# A nanobody against a sigma-70 region 4 protein

A tyrosine sits on one of the target's helices, with a glutamate and an arginine as close neighbours and aliphatic side chains nearby. The target is an RNA polymerase sigma-70 region 4 domain-containing protein from the bacterial candidate phyla, and the binder is a 115-residue nanobody.

Target sequence: MAKKWSEEDMGFLRNNFLYRSNGELAKHFGVTRKSIETKLRRMGLKRGDKLPRNRVETRKRLSAAQEQRLRKQAIKLLEAGLKSISIGKKKEAKWQLARVIREYPDIVDIASVAREYMQRLKTE

Starting nanobody: EVQLVESGGGLVQAGESLRLSCAASGSVSSIIDMGWYRQPPGKQREGVAAIILAGYTFYAESVKGRFAISKANAKNTVYLQMNSLRPEDTAVYYCKVLNRSGLYWGQGTQVTVSS

Folding the sequences together gives this model.
Amino acid sequence: MAKKWSEEDMGFLRNNFLYRSNGELAKHFGVTRKSIETKLRRMGLKRGDKLPRNRVETRKRLSAAQEQRLRKQAIKLLEAGLKSISIGKKKEAKWQLARVIREYPDIVDIASVAREYMQRLKTE
Amino acid sequence: EVQLVESGGGLVQAGESLRLSCAASGSVSSIIDMGWYRQPPGKQREGVAAIILAGYTFYAESVKGRFAISKANAKNTVYLQMNSLRPEDTAVYYCKVLNRSGLYWGQGTQVTVSS
Repeated sequence: MAKKWSEEDMGFLRNNFLYRSNGELAKHFGVTRKSIETKLRRMGLKRGDKLPRNRVETRKRLSAAQEQRLRKQAIKLLEAGLKSISIGKKKEAKWQLARVIREYPDIVDIASVAREYMQRLKTE
Repeated sequence: EVQLVESGGGLVQAGESLRLSCAASGSVSSIIDMGWYRQPPGKQREGVAAIILAGYTFYAESVKGRFAISKANAKNTVYLQMNSLRPEDTAVYYCKVLNRSGLYWGQGTQVTVSS
């Protein structure tokens, strides 16, 4: 079916394309995976260009299982950092967040959240 | 998979209030943080407010004292109460949720503040 892409739909794509597969995005909008590919290309949204540390070939460095294992580790460390914030241990929180950023750069969504909280702590 | 539904945006006059809601559904267990972000016209997306474990909150300096983030855990819903709105608060407002399965963004809701 031809989908009319609203400004809200395009905002969702812009905000989520780095964190969701084309299959997940297709399911969200009720369209084909090809429709998502086409729309992202027309919007100029490229996943390789938004990965700040890695060349194009590095997107194939991790197996699905290895990515899942690293993701679990990154989440645990992030949660520890956020817990440290909640109990007033800012120095420990900054250390834990810095570790997420340094050690798990390829887990893009988790690293991005760690960077956000690091910045929030610096301005306090 | 988590779905986010934002509501409460609209057109208002400077000095007025709006309350944004973001309801999370689907696989909503283990939410790590929830927050509000905005993208003003022609500008980069910026953080507005966030809420994490035990209700600890963060606010952008430009909204402190005017905006309040809160959550209703039983409904998996985060709110942004926006008081004393100014024209510079005009933006598309986005909800973000992180849980153990991933980072999820809403579609956004337009807030327009006229003088």

Every structure and outcome here is a computer prediction of binding, and none is measured. Residues are numbered sequentially along each chain, without an antibody numbering scheme.

At the start, the nanobody's D33, I52 and F58 surround that tyrosine, Y117, while CDR3 and the framework reach other parts of the target. Each trial makes swaps in the incumbent, the best design so far, and they carry forward only if the variant ranks higher.

## 1. L103G and Y104L

In CDR3, L103 rests against the target's Y19 and D109, and Y104 against its R20. With both swapped, the design ranks lower. G103 and L104 only graze the target, so lost side-chain packing is the likely cost.

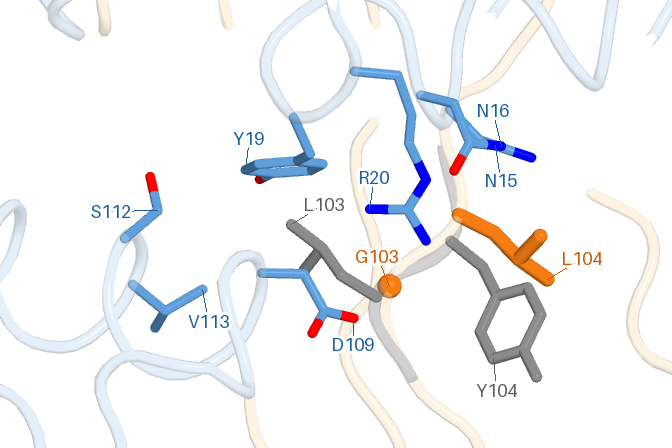
L103G and Y104L are shown with old side chains in gray, new ones in orange, and target residues, including Y19, R20 and D109, in blue. These views use one predicted model apiece and draw its polar contacts as dashes; the text counts only contacts that most of the models share.

## 2. S101G and G102F

The backbone of CDR3's S101 hydrogen-bonds to target R71, while G102 skims R71 and D109. The variant is a far poorer predicted binder. It adopts a different pose, with F102 against target N16 and R20. Moving the flexible glycine and adding a ring may reshape the loop.

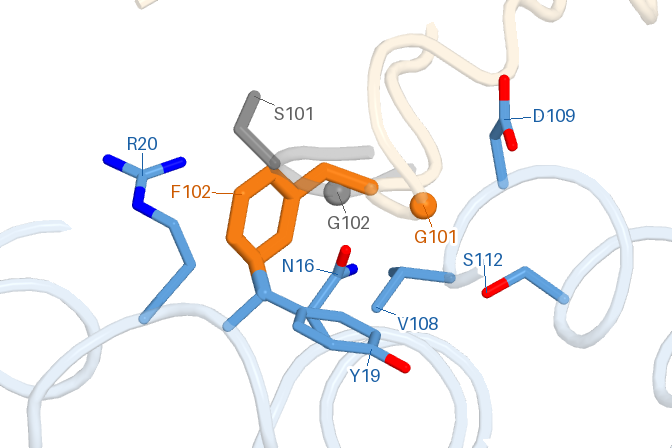
S101G and G102F appear near target N16, R20 and D109, with the old binder laid onto the new pose.

## 3. I52F and Y104E

I52 in CDR2 nestles among target L82, I85 and Y117, and Y104 lies against target R20. This pair ranks lower. F52 keeps the same neighbours, but E104 finds no stable partner. The pose shifts, and the salt bridge from binder K96 to target E116 is lost. Either the added bulk or the missing tyrosine could be responsible.

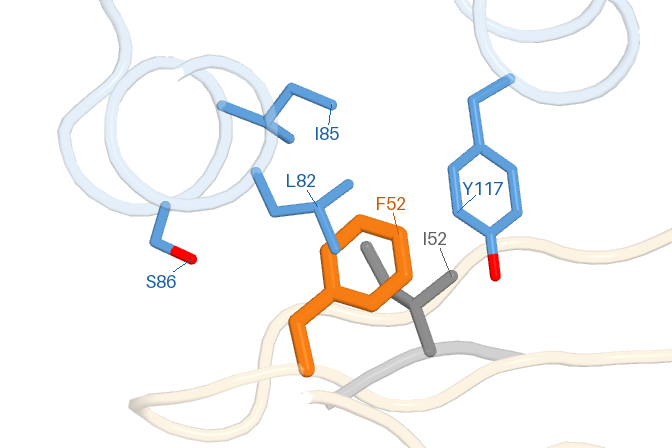
I52F is shown among target L82, I85, S86 and Y117.

## 4. L53I and Y56V

Both swaps fall in CDR2, where L53 brushes target S86 and Y56 leans on I85 and S86. The design ranks higher and becomes the incumbent. I53 has no steady contact, and V56 touches only lightly. In the shifted pose, binder L98 trades target I110 for L78, and K96 loses its salt bridge. A smaller residue at 56 may let the nanobody settle differently, though the contacts do not clearly explain the gain.

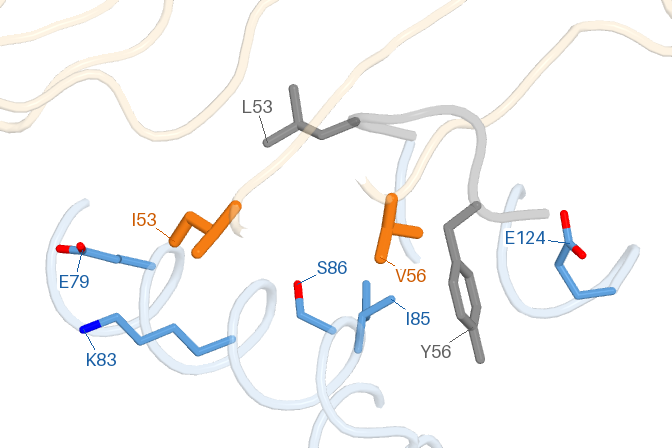
L53I and Y56V are shown near target K83, I85 and S86.

## 5. D33A and A54G

D33 in CDR1 lies against target Y117 and hydrogen-bonds to it, while A54 in CDR2 just reaches target S86. The result is a better predicted binder, and both swaps join the incumbent. A33 lightly touches L82 and Y117, and G54 still skims S86. Binder K96 regains its salt bridge to E116, and framework W105 picks up target L18. Burying a carboxylate beside a hydrophobic patch may have cost more than its hydrogen bond repaid, although G54 could also contribute.

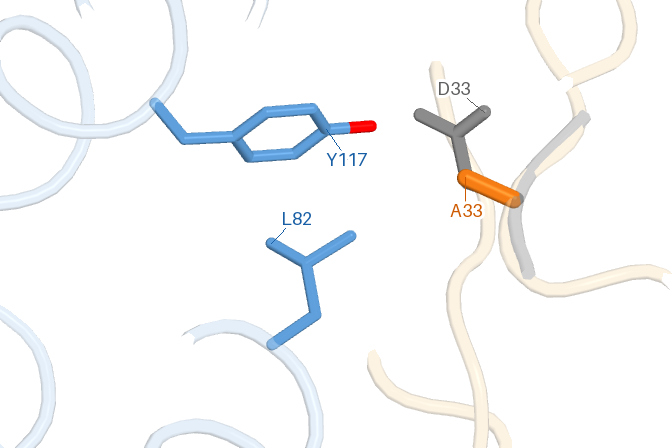
D33A appears beside target L82 and Y117, with the old binder laid onto the new pose.

## 6. F58P and L98F

F58 in CDR2 spans target I85, Y117, R120 and E124, and L98 in CDR3 meets target L78. The variant ranks far lower. P58 retains only R120, while F98 reaches I75, L78 and L82. The broader contact at 98 apparently fails to offset the lost ring at 58, and may itself crowd the site.

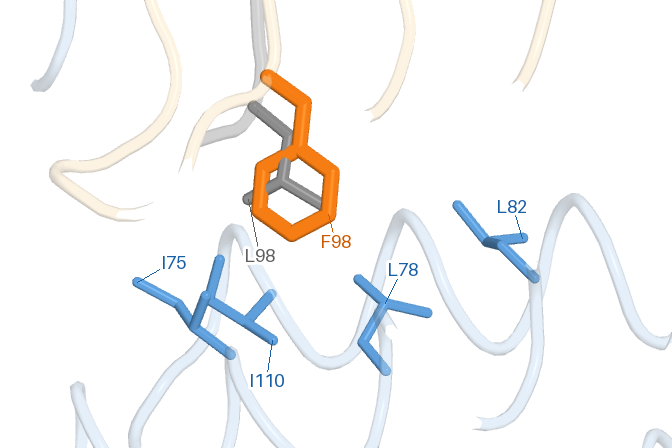
L98F is shown with target I75, L78, L82 and I110.

## 7. A50F and L98N

A50 in CDR2 sits just within reach of target Y117 and R120, while L98 rests on target L78. Predicted binding is far poorer, and no reliable pose emerges. An amide probably suits the nonpolar surroundings of L78 badly, and a ring at 50 may lack room.

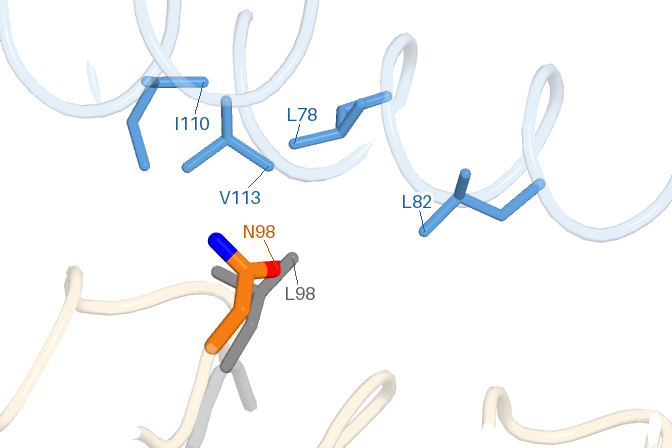
L98N, placed in the incumbent's pose, is shown with target L78, L82, I110 and V113.

## 8. F58N and L103I

F58 covers the target surface around Y117, and L103 now contacts target Y19, D109 and V113. Together these swaps rank far lower. N58 hydrogen-bonds to R120 but gives up the ring's other partners, and I103 exchanges Y19 for I110. A polar bond seems a poor substitute for broad packing, though the change at 103 may share the blame.

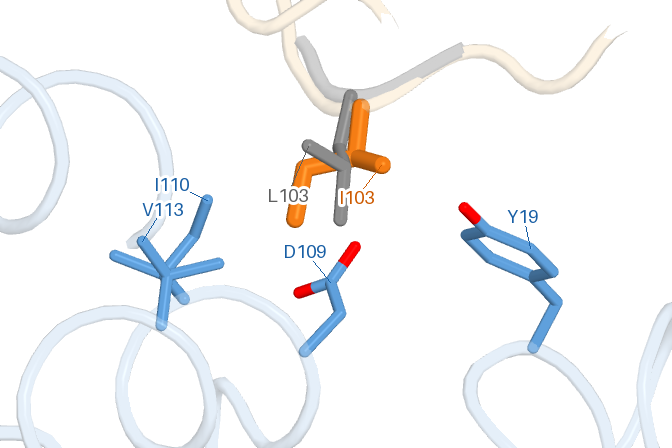
L103I appears among target Y19, D109, I110 and V113, with the old binder laid onto the new pose.

## 9. L98Q and Y104I

In the incumbent's CDR3, L98 touches target L78 and Y104 lies against target N15. The variant is a far poorer predicted binder. Its position on the target is uncertain, but a polar group facing L78 and the loss of the ring at 104 are both plausible costs.

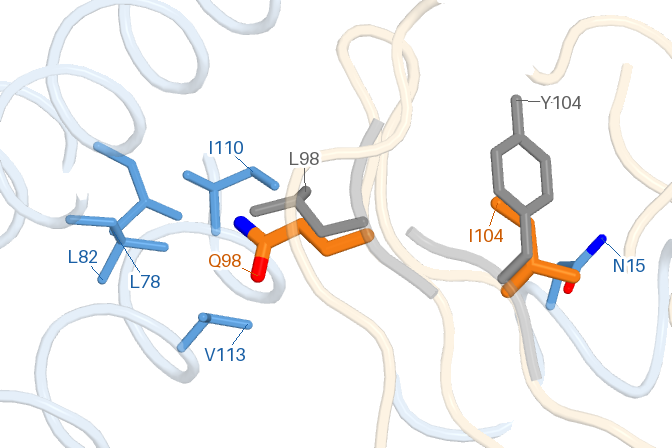
L98Q and Y104I, placed in the incumbent's pose, are shown near target L78, L82 and N15.

## 10. I52M and F58L

Binder I52 and F58 share target I85 and Y117 as partners. Swapping both ranks far lower. M52 loses Y117 and L58 loses I85, although binder A50 now meets Y117. Since both replacements are hydrophobic, shape appears to matter here as well as polarity.

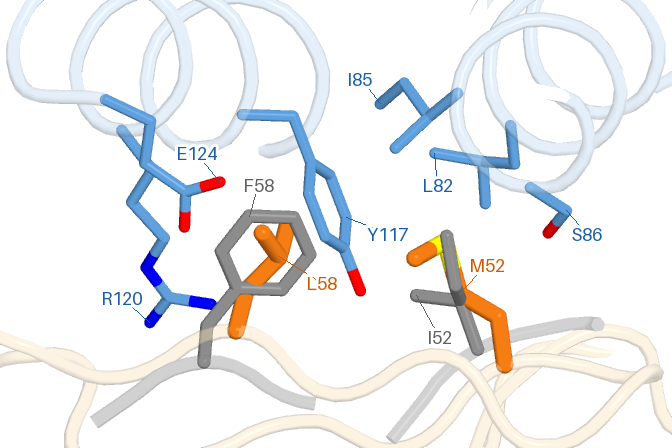
I52M and F58L are shown with target L82, I85, Y117 and R120.

## 11. G54T and R100N

G54 grazes target S86, and R100 in CDR3 forms a salt bridge with target E79. The design ranks about the same, so the incumbent stays. T54 packs against S86 and hydrogen-bonds to it, while N100 loses the bridge and only brushes I75. The gain and loss may cancel, or neither may matter much.

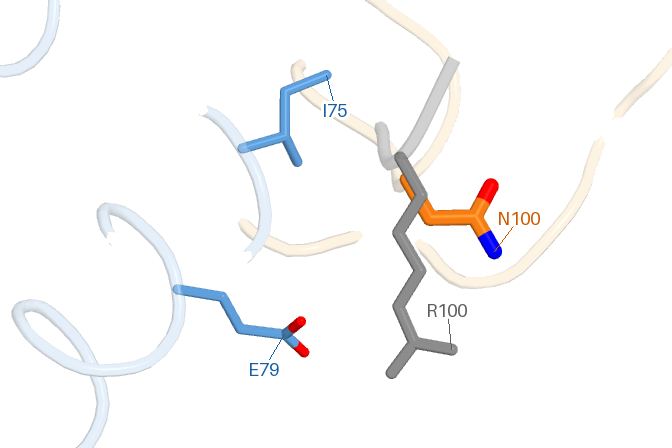
R100N is shown beside target I75 and E79.

## 12. F58Y and L103N

F58 lies across target I85, Y117, R120 and E124, and L103 across Y19, D109 and V113. This variant ranks far lower. Y58 keeps all but E124, whereas N103 holds only Y19. That pattern suggests the lost leucine is costly, though the new hydroxyl at 58 cannot be cleared.

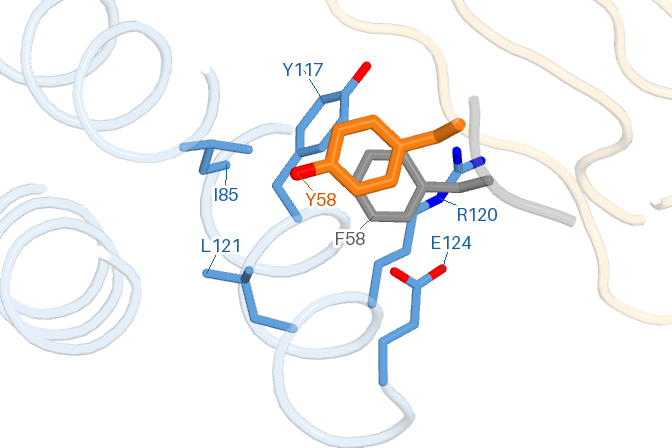
F58Y is shown with target I85, Y117, R120 and E124.

## 13. F58L and Y104K

The swaps replace two binder rings, F58 beside target Y117 and Y104 on target N15. A far poorer predicted binder results. L58 keeps only Y117, K104 makes no lasting contact, and framework R45 and W105 both lose target L18. The rings may help seat the wider interface.

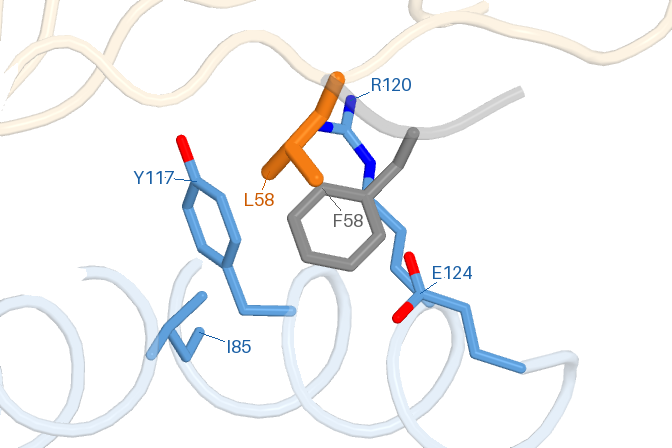
F58L is shown with target I85, Y117, R120 and E124.

## 14. S101R and G102F

Binder S101 and G102 both lie lightly against target R71 and I75. The pair ranks lower. R101 remains a glancing contact and F102 settles on R71, but the pose shifts. The framework loses target L18 and W105's backbone hydrogen bond to N15, suggesting that bulk in this loop disturbs contacts elsewhere.

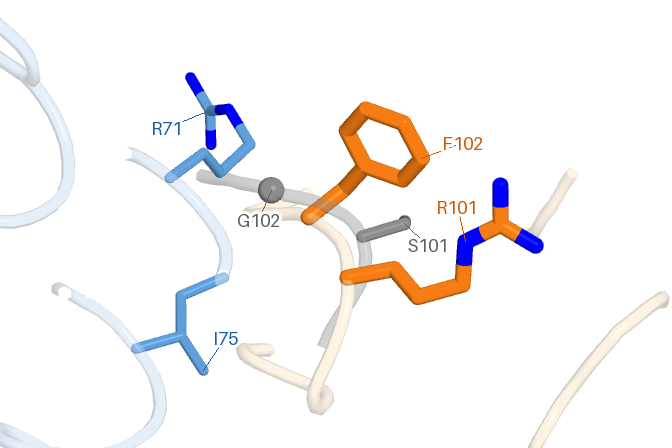
S101R and G102F are shown near target R71 and I75.

## 15. L98K and G102R

L98 sits against target L78, and G102 skirts target R71 and I75. The design ranks far lower, with no dependable pose. Lysine would probably bury a charge among aliphatic groups, and R102 could be repelled by R71.

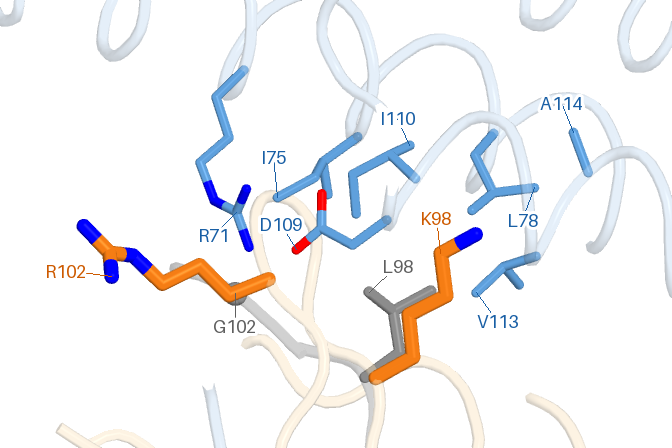
L98K and G102R, placed in the incumbent's pose, are shown with target R71, I75, L78 and I110.

## 16. L98G and Y104F

These swaps alter CDR3's contacts with target L78 and N15, respectively. Predicted binding is far poorer, and the nanobody cannot be placed with confidence. Removing the whole leucine side chain seems a likelier cause than removing a hydroxyl, but neither is tested alone.

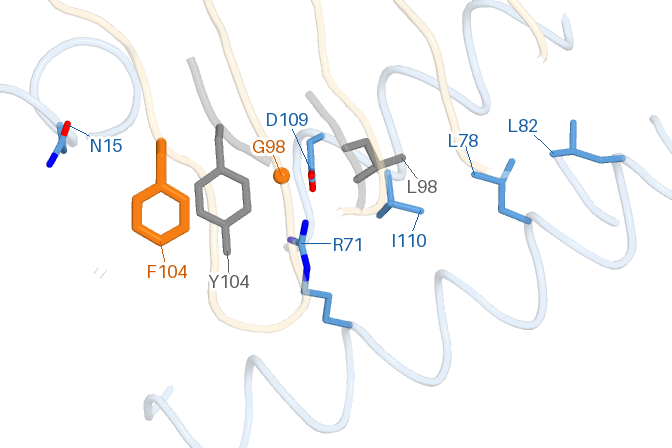
L98G and Y104F are shown with target N15, L78, L82 and I110.

## 17. I32E and K96D

I32 in CDR1 rests on target E79, and K96 in CDR3 pairs with target E116. The variant ranks far lower and yields no trustworthy pose. Each swap would put an acid near a target glutamate, making charge repulsion a likely reason.

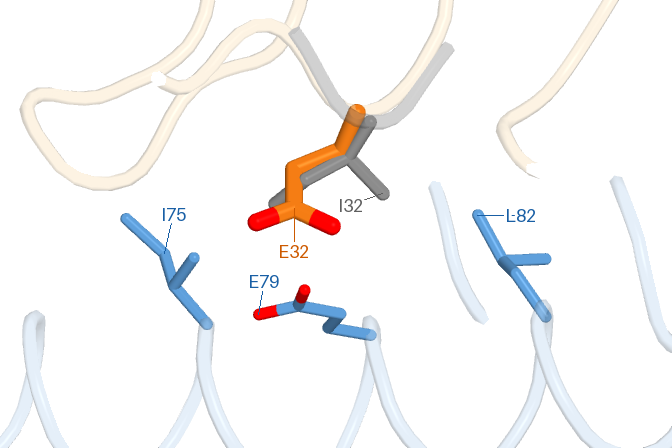
I32E, placed in the incumbent's pose, is shown near target I75, E79 and L82.

## 18. G102S and L103Q

G102 makes slight contact with target R71 and I75, while L103 fits against Y19, D109 and V113. This is a far poorer predicted binder. The pose shifts, and neither new residue holds the target steadily. The loop may need leucine's nonpolar surface, glycine's backbone freedom, or both.

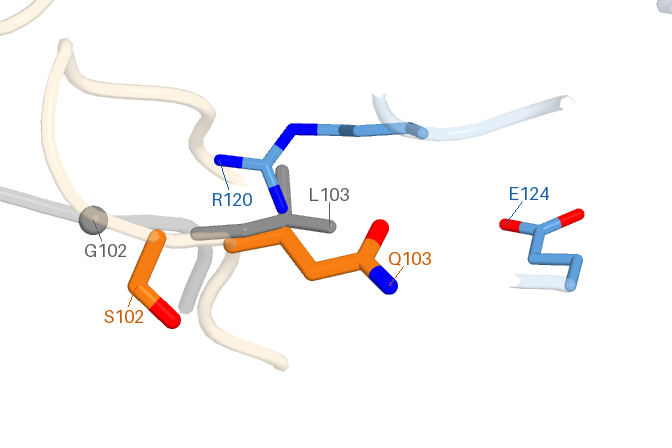
G102S and L103Q appear with target R120 and E124, with the old binder laid onto the new pose.

## 19. A50H and L98I

A50 lightly touches target Y117 and R120, and L98 lies on target L78. The design ranks lower. H50 hydrogen-bonds to E116 and meets Y117, while I98 keeps L78 and adds V113, which binder L103 loses. The contacts, mostly gains, do not explain the result.

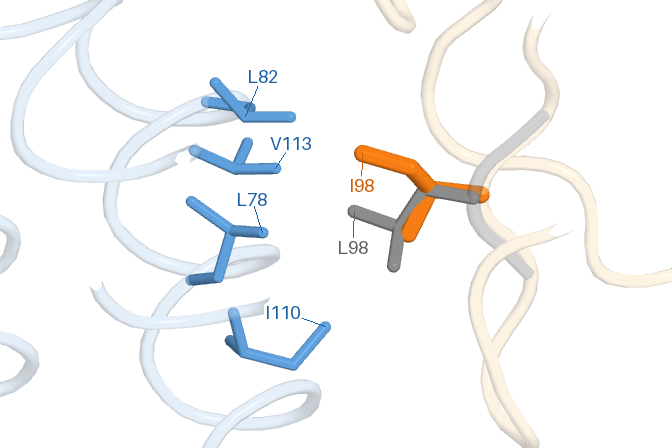
L98I is shown among target L78, L82, I110 and V113.

## The final design

The best design is the incumbent from trial 5, carrying D33A, L53I, A54G and Y56V. It ranks far higher than the start, and its interface is predicted with confidence.

Final sequence: EVQLVESGGGLVQAGESLRLSCAASGSVSSIIAMGWYRQPPGKQREGVAAIIIGGVTFYAESVKGRFAISKANAKNTVYLQMNSLRPEDTAVYYCKVLNRSGLYWGQGTQVTVSS

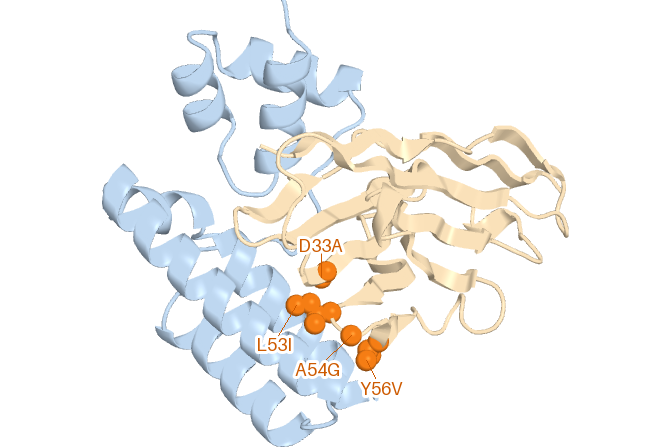
The final complex shows the target in pale blue, the binder in pale orange, and side chains that differ from the start as orange spheres.

## What this target wants

The predictions favor closely fitted hydrophobic side chains: binder I52 and F58 around target I85 and Y117, L98 on L78, and L103 against Y19, D109 and V113. Around them, binder K96 pairs with target E116, I32 rests on E79, and Y104 and the framework cover the stretch around N15 and L18. The salt bridge from binder R100 appears more negotiable.

They also favor small, uncharged residues at binder positions 33 and 56, with either glycine or threonine tolerated at 54. They disfavor polar residues or glycine at 98 and 103, acids at 32 and 96, and replacement of F58, G102 or Y104. Because the swaps all come in pairs, each single-position preference is an inference. Even similar side chains and added contacts can rank lower, so the predictions favor preserving the shape of the hydrophobic core while trimming the side chains beside it.